The starting design is a 63-residue minibinder whose three helices sit against a mostly helical patch on a bacterial SCP2 domain-containing protein. All structures here are computed, and every effect on binding is an estimate that no experiment has checked.

Target sequence, possibly one domain of the protein: MKKLLAGVLVSAIAFAKPVFMDAEWAKQFCEVWNNTPELVEKLGKSESWTEVPERKLFLYRKDCGPEKQIQLTIKNENGRAVCVYGGWKKDEKTDNDFLMYADTKRWLEMGRKEYGPMKAMLFGRLKFEGPRFVAMKNMGPFEAFLDKIDEVEADTSRCP

Starting binder sequence: SKVLTEEQEDQLIKDINEIVKKYKNDADKAIKLVQKLIKEVRLVNNDDFAKDLVLVLIEKLNQ

This is the structural model for those sequences.
């Protein structure tokens, strides 16, 4: 009886879906990052990206307000750009880091590949703060990042 | 900001790419023309964004 109840409890917890861009979403997205060769390998070999040993990405849904941001911490190790933390913002943004925010609708459009990062930034659908030239020099990985936004199954009807 | 239709947005992107292709060997002219084009449509403008965009597009054409 104990083993059966413990197994059921573990299984139920394992299938709970996060709210889009909450801490659990960010933890799962960090795993998605690490399973995406266009992110891990292409950025890990990019001279502009690897000028510093670490970069953080801070994200939020603009229509939910800026107060609850998630953080992805990406470390450059051995020619790989590896996500080592995904969760609530816990560190301050430096000049090496990126802040990106968009309305929920726009995040989902980008995740469905309706348009890429250039169009999104040019027409104000994606707000972007940080080393823009680095992001633009790495447009392939940037597209892959946005394409993966909807890879984690999440509740988009509520704010985190 | 000016509201553009999707067709107008696509045309602006095409115009930017055509300017950069035509003036890939004169980055200063390409930058100024793209900055002017963006201002004409009254996007939420960032002259530095236009500069960075043109320089990256030129770099990719020369690869």
């Amino acid at each position: 009886m104990k083993k059966l109840l413990a197994g059921v409890l573990v299984s139920a917890i394992a299938f709970a879906k996060p709210v889009f861009m909450d801490a659990e979403w960010a933890k799962q997205f960090c795993e998605v990052w690490n399973n995406t060769p266009e992110l891990v390998e292409k950025l890990g070999k990019s001279e502009s990206w690897t000028e510093v040993p670490e970069r953080k990405l801070f994200l939020y849904r603009k229509d939910c307000g800026p107060e609850k941001q998630i953080q992805l911490t990406i470390k450059n190790e051995n020619g790989r750009a590896v996500c080592v933390y995904g969760g609530w913002k816990k560190d301050e943004k430096t000049d090496n880091d990126f802040l990106m925010y968009a309305d929920t609708k726009r995040w989902l459009e980008m995740g469905r590949k309706e348009y890429g990062p250039m169009k999104a930034m040019l027409f104000g659908r994606l707000k972007f703060e940080g080393p823009r030239f680095v992001a633009m020099k790495n447009m392939g990985p940037f597209e892959a990042f946005l394409d993966k936004i909807d890879e984690v199954e999440a509740d988009t009807s509520r704010c985190p | 900001s000016k509201v553009l239709t999707e067709e107008q947005e696509d045309q602006l992107i095409k115009d930017i790419n055509e300017i950069v292709k035509k003036y890939k060997n004169d980055a200063d002219k390409a930058i100024k023309l793209v900055q002017k084009l963006i201002k004409e449509v009254r996007l939420v403008n960032n002259d530095d964004f236009a500069k960075d965009l043109v320089l990256v597009l030129i770099e990719k054409l020369n690869q």

Residues numbered above 100 below belong to the target, and all others to the binder. The target offers a nonpolar surface of Met118, Met121, Leu122, Phe123, Phe133 and Met136, accompanied by the positive charges of Lys119, Arg125, Arg132 and Lys137. Binder Leu4 and helix 1 gather around Phe123, helix 2 reaches Leu122, and helix 3 covers the methionines and Phe133. The binder's Glu9, Asp10, Asp52 and Glu59 supply salt bridges. Each trial mutates the template, meaning the best design so far, and is compared with it.

Trial 1 makes p.Asn17Phe in helix 1, p.Asn25His in a loop and p.Leu61Ala in helix 3, all at positions without lasting target contact. Predicted affinity is about the same, and the template is retained. Phe17 reaches target Met118, while His25 and Ala61 stay out of the interface. An added nonpolar contact does not guarantee a gain.

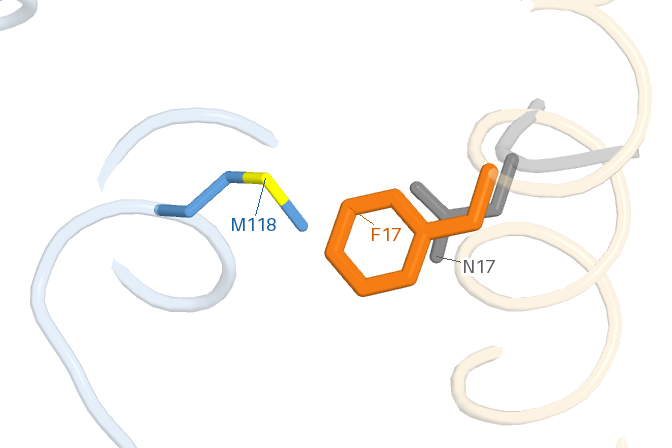
The p.Asn17Phe mutation beside target Met118, with the old side chain gray, the new one orange and the target blue. These views use one predicted model apiece and draw its polar contacts as dashes; the description keeps to bonds found in a majority of the models.

Trial 2 combines p.Val3Glu in the N-terminal loop with p.Arg42Leu in helix 2. Neither original residue touches the target consistently. The variant is a better predicted binder and becomes the template. Leu42 rests on target Phe123 as Leu43 gives up that contact, and Phe49 gains Met118. Since Glu3 makes no steady contact, leucine against the aromatic ring is the likelier cause, although the mutations are not tested separately.

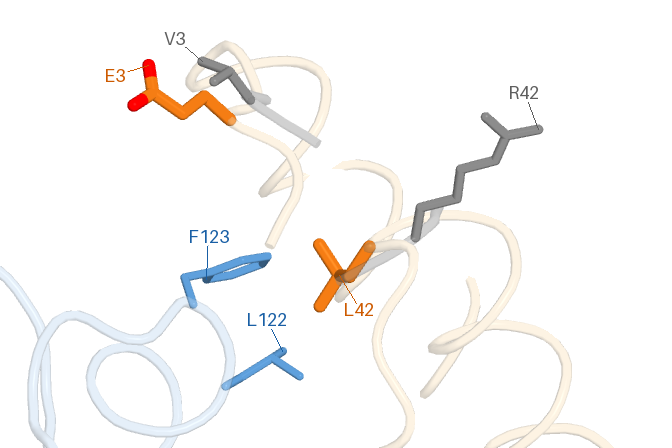
The p.Arg42Leu and p.Val3Glu mutations, with target Leu122 and Phe123.

Trial 3 introduces p.Glu9Leu and p.Phe49Ala. Glu9, in helix 1, touches target Phe123 and pairs with Arg125, while Phe49, in helix 3, lies among Met118, Met121, Leu122, Arg132 and Met136. Predicted affinity decreases sharply, and the binder can no longer be placed reliably. Alanine probably leaves a cavity where the ring was, and leucine cannot form a salt bridge.

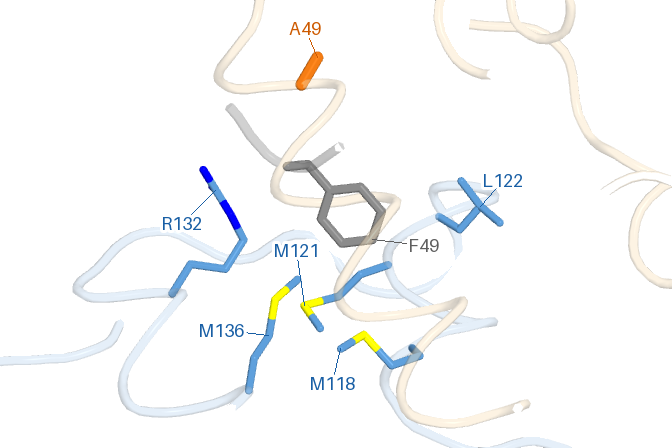
The p.Phe49Ala mutation overlaid on the template's pose, among target Met118, Met121, Leu122, Arg132 and Met136.

Trial 4 tests p.Ile38Tyr, at a helix 2 contact with target Leu122, and p.Asp52Trp, at the helix 3 acid that pairs with Arg132 and touches Met136. The design ranks far lower. Tyr38 keeps Leu122 and hydrogen-bonds to its backbone, and Trp52 meets Met121, Arg132 and Met136. However, the salt bridge is gone, and Phe49 loses Met118, Arg132 and Met136. The new rings may gain their contacts at the expense of Phe49.

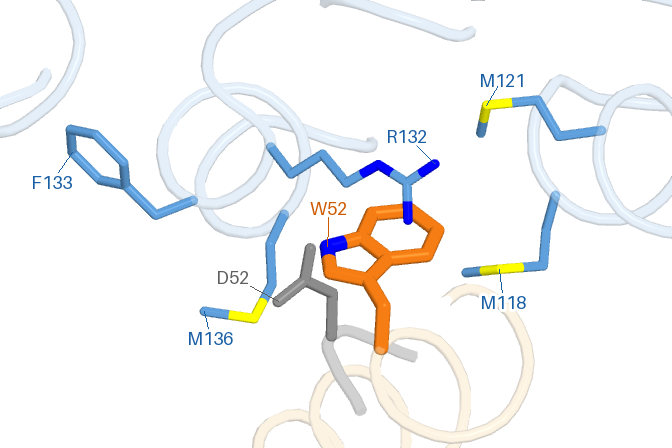
The p.Asp52Trp mutation near target Met121, Arg132 and Met136.

Trial 5 brings together p.Glu9Tyr, p.Phe49Tyr and p.Asp52Asn. These change the acids paired with target Arg125 and Arg132 and the ring among the methionines. The combination is computed to be strongly unfavorable, with no dependable binding arrangement. Neutral replacements forfeit the charge pairing, and burying a hydroxyl at position 49 could add a further cost.

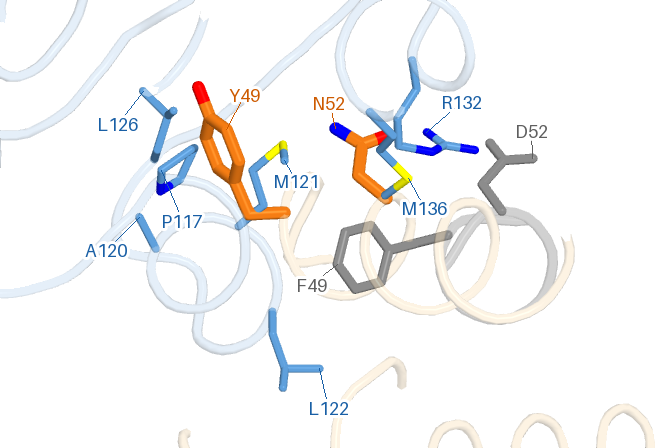
The p.Phe49Tyr and p.Asp52Asn mutations superimposed on the template's pose, near target Met121, Leu122, Arg132 and Met136.

In trial 6, p.Leu4Phe and p.Leu42Tyr put aromatic rings in place of leucines that lie against target Phe123. Predicted affinity is much lower. Phe4 still touches Phe123, but Tyr42 has no stable partner. Ile13 also loses Phe123 and Phe49 loses Met118, although Leu53 gains Met136. Leucines seem to fit around this target ring better than the larger pair does.

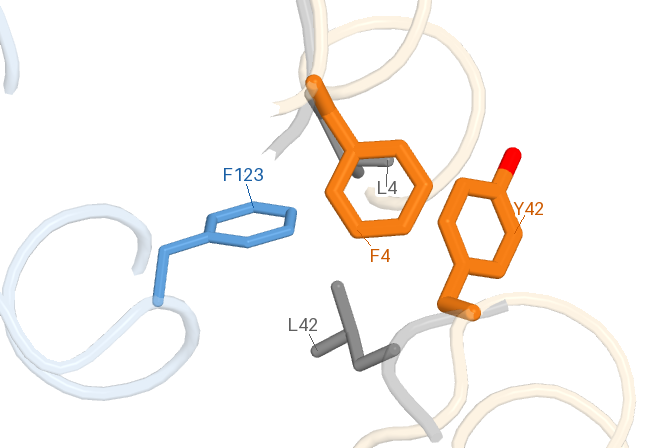
The p.Leu42Tyr and p.Leu4Phe mutations around target Phe123, with the old binder laid onto the new pose.

Trial 7 shortens helix 3 side chains through p.Phe49Val, p.Val56Ala and p.Glu59Ala. In the template, Phe49 sits among the target methionines, Val56 touches Phe133 and Met136, and Glu59 pairs with Lys137. This is a far poorer predicted binder. Val49 only grazes Arg132, and neither alanine holds a contact, suggesting that the helix needs longer side chains to reach the target.

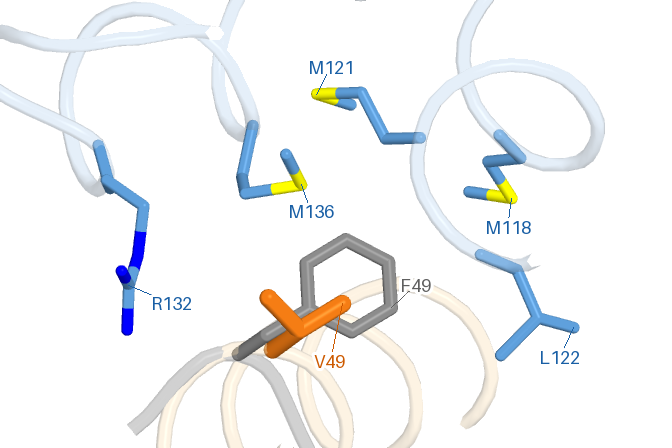
The p.Phe49Val mutation with target Met118, Met121, Leu122, Arg132 and Met136.

Trial 8 makes p.Leu12Trp and p.Ile13Met in helix 1. Both original residues touch target Phe123, and Ile13 also lies along Lys119. The variant ranks much lower. Both replacements retain Phe123, but Met13 misses Lys119. So modest a change in contacts does not readily explain so large a drop.

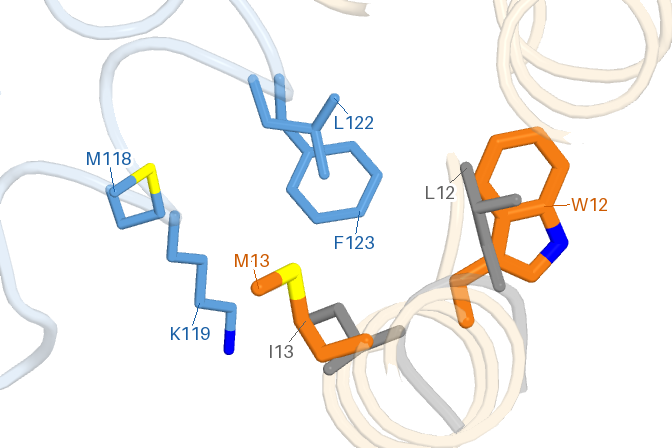
The p.Ile13Met and p.Leu12Trp mutations beside target Met118, Lys119, Leu122 and Phe123.

Trial 9 applies p.Asp10Gln, p.Phe49Leu and p.Asp52Ile. The aspartates pair with target Lys119 and Arg132, respectively, and Phe49 spans the patch from Met118 to Met136. Predicted affinity decreases. Leu49 keeps Met118, Met121 and Leu122, Ile52 touches Met118, Arg132 and Met136, and Leu55 gains Met136. Both aspartate bridges disappear, as do the Glu59 bridge and the Val56 contact with Phe133. Nonpolar packing may partly offset the lost charge pairs.

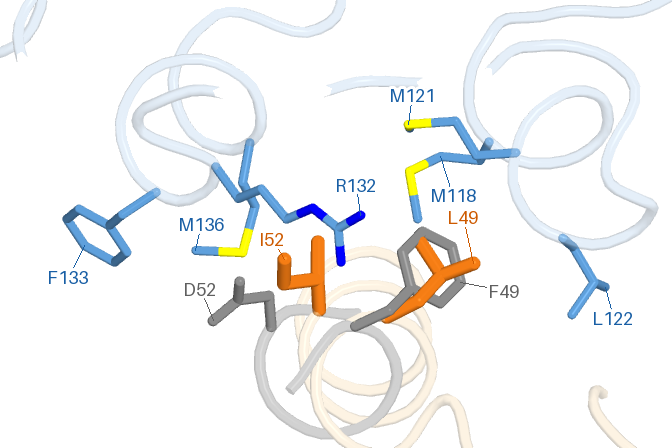
The p.Phe49Leu and p.Asp52Ile mutations facing target Met118, Met121, Leu122, Arg132 and Met136.

Trial 10 repeats p.Asp10Gln at the partner of target Lys119, now with p.Phe49Met at the methionine-rich patch. Predicted affinity is far lower than the template's. The binder shifts, Gln10 has no lasting contact, and Met49 holds only Met121 and Leu122. A flexible chain is plausibly a poor substitute for a broad, rigid ring, though the missing salt bridge may contribute too.

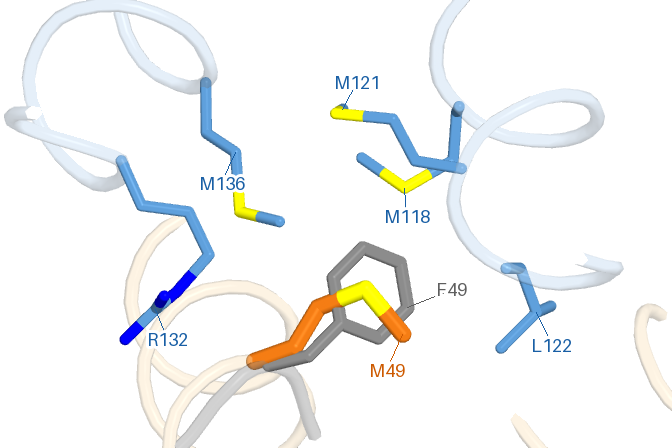
The p.Phe49Met mutation with target Met118, Met121, Leu122, Arg132 and Met136.

Trial 11 spans the helices with p.Glu9Val, p.Ile38Phe and p.Asp52Ala. Glu9 contacts target Phe123 and Arg125, Ile38 contacts Leu122, and Asp52 contacts Arg132 and Met136. The set is computed to be highly unfavorable. Val9 touches Lys119, Leu122 and Phe123, Phe38 keeps Leu122, and Ala52 meets Arg132 without a charge pair. New bridges join Glu3 to Arg106 and Arg125 and Glu6 to Lys119, but Leu4, Leu12 and Ile13 all leave Phe123. These bridges apparently cannot replace the original packing and pairing.

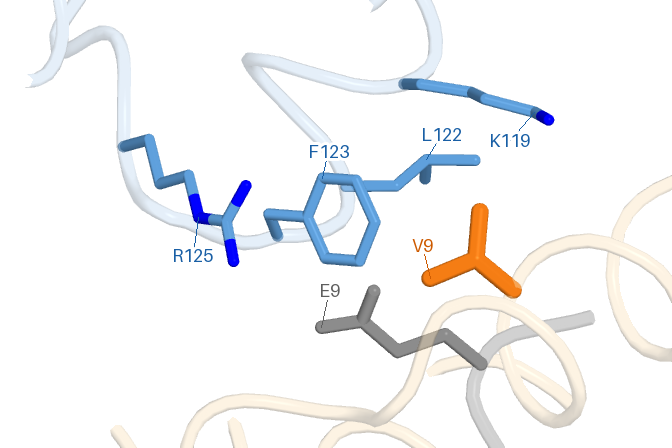
The p.Glu9Val mutation near target Lys119, Leu122, Phe123 and Arg125.

Trial 12 consists of p.Leu4Arg, p.Glu9Lys and p.Glu59Val. Leu4 and Glu9 flank target Phe123, and the glutamates pair with Arg125 and Lys137. The design ranks far lower, and its placement on the target is uncertain. Removing acids and adding positive charges probably creates repulsion at this already basic site.

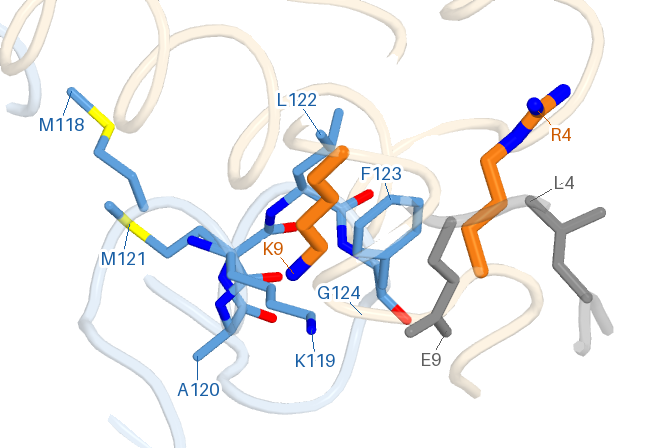
The p.Glu9Lys and p.Leu4Arg mutations overlaid on the template's pose, near target Lys119, Leu122 and Phe123.

Trial 13 uses p.Glu9Ser, p.Leu12Phe and p.Asp52His. Glu9 and Leu12 border target Phe123, while Glu9 and Asp52 pair with the arginines. Predicted affinity decreases greatly, and no trustworthy complex emerges. As in trial 5, losing the acids is a plausible cause, but their effect cannot be separated from that of the accompanying mutation.

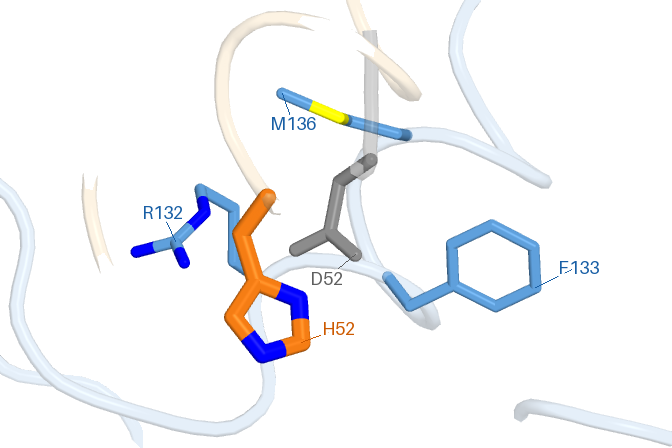
The p.Asp52His mutation placed on the template's pose, beside target Arg132, Phe133 and Met136.

Trial 14 pairs p.Glu9Trp, at the contact with target Phe123 and Arg125, with p.Ile38Arg, at the contact with Leu122. The result is a much poorer predicted binder whose position is unresolved. Tryptophan trades a salt bridge for bulk, and arginine would likely pay a penalty for shedding water beside a nonpolar leucine.

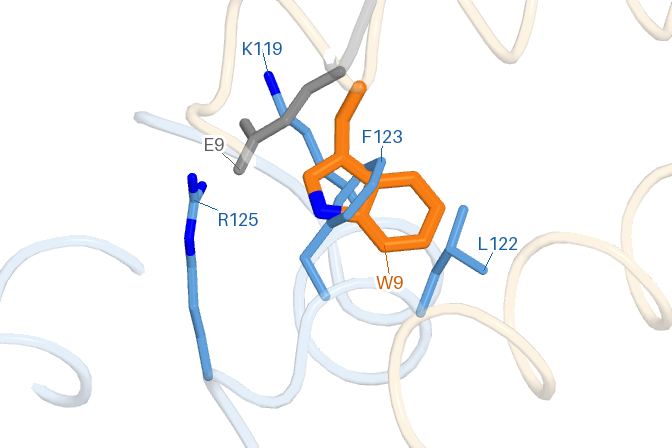
The p.Glu9Trp mutation superimposed on the template's pose, with target Lys119, Leu122, Phe123 and Arg125.

Trial 15 introduces p.Leu4Gly, p.Ile13Val and p.Leu53Lys. Leu4 and Ile13 touch target Phe123, Ile13 also meets Lys119, and Leu53 in helix 3 rests on Met118. Predicted affinity is much lower, and the model is too uncertain to assign contacts. The smaller residues presumably cover less of Phe123, while lysine brings a charge to a hydrophobic contact.

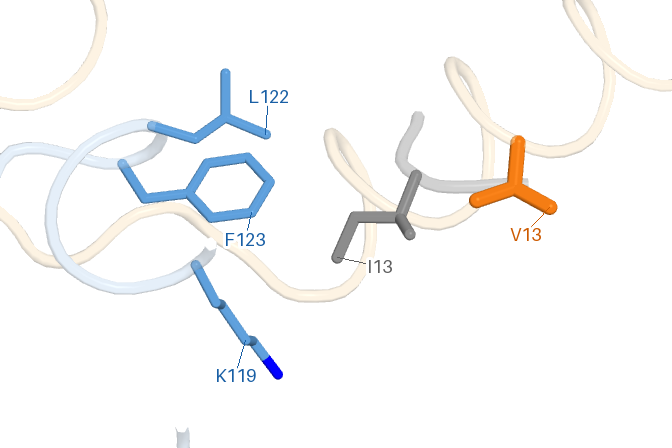
The p.Ile13Val mutation laid onto the template's pose, by target Lys119, Leu122 and Phe123.

Trial 16 combines p.Asp10Glu, p.Asn17Phe and p.Asn46Leu. Asp10 pairs with target Lys119, whereas Asn17 and the loop residue Asn46 have no consistent target partner. Predicted affinity increases, and this variant becomes the template. Glu10 preserves the bridge, Leu46 settles against Leu122, and Phe17 makes no steady contact this time. Leu53 gains Met136, while Leu4 loses Phe123 and Phe49 loses Met118. Covering more of Leu122 while keeping the charge pair may explain the gain, but no mutation is isolated.

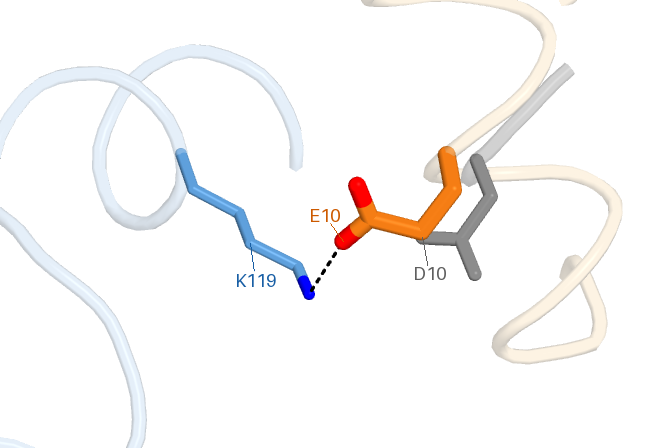
The p.Asp10Glu mutation beside target Lys119.

Trial 17 tests p.Ile13Gln, p.Ile38Trp and p.Val56Glu. Ile13 lies against target Lys119 and Phe123, Ile38 against Leu122, and Val56 against Phe133 and Met136. The design ranks far lower and lacks a well-defined binding mode. Polar groups probably suit these nonpolar contacts poorly, even an acid near a basic site, and tryptophan may crowd Leu122.

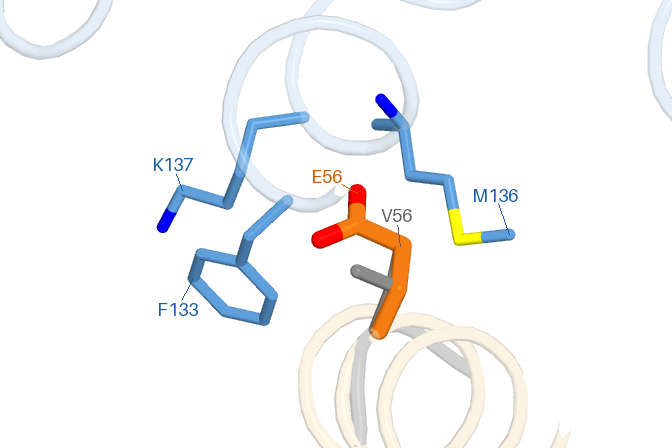
The p.Val56Glu mutation overlaid on the template's pose, near target Phe133, Met136 and Lys137.

Trial 18 makes p.Leu46Met and p.Phe49Asp. Both original residues touch target Leu122, and Phe49 also reaches Met121, Arg132 and Met136. The pair is computed to be very unfavorable. Met46 keeps Leu122, and Asp49 forms a salt bridge with Arg132 but gives up the ring's other partners. Asp52 also loses Met136. The new charge pair seems insufficient to repay the lost hydrophobic packing.

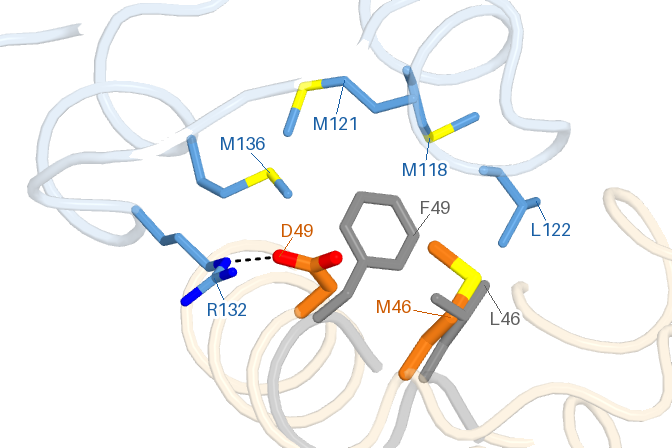
The p.Phe49Asp and p.Leu46Met mutations with target Met121, Leu122, Arg132 and Met136.

The best design overall comes from trial 16 and carries p.Val3Glu, p.Asp10Glu, p.Asn17Phe, p.Arg42Leu and p.Asn46Leu. It ranks far higher than the starting design, and its interface is predicted with confidence.

Final binder sequence: SKELTEEQEEQLIKDIFEIVKKYKNDADKAIKLVQKLIKEVLLVNLDDFAKDLVLVLIEKLNQ

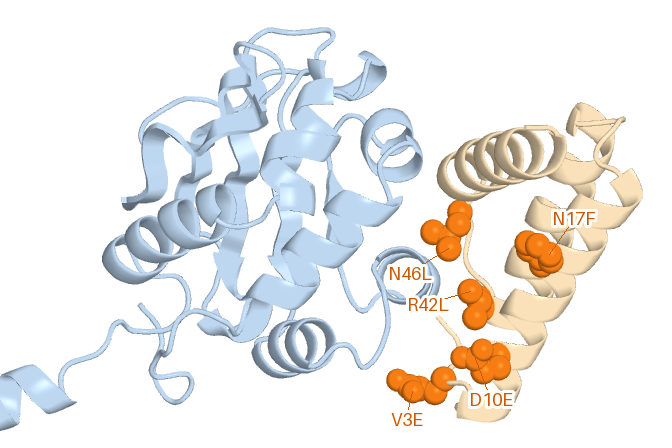
The final complex, with the target pale blue, the binder pale orange and side chains that differ from the start as orange spheres.

The predictions favor a binder that covers the target's nonpolar patch and answers its positive charges with acids. Phe49 lies against target Met121, Leu122, Arg132 and Met136, supported by Leu53 on Met118 and Met136 and by Val56 on Phe133 and Met136. Medium-sized aliphatic side chains suit the area around target Leu122 and Phe123, as supplied by Leu12, Ile13, Ile38, Leu42 and Leu46. Among the acids, Glu9 pairs with target Lys119 and Arg125, Glu10 with Lys119, Asp52 with Arg132, and Glu59 with Lys137.

Because every trial changes several residues, these preferences are inferences. The predictions disfavor variants that replace Phe49, remove the paired acids, crowd Leu122 or Phe123 with aromatic rings, or put small or polar side chains at nonpolar contacts. They favor keeping the central packing and salt bridges while extending the interface with leucines at its edge.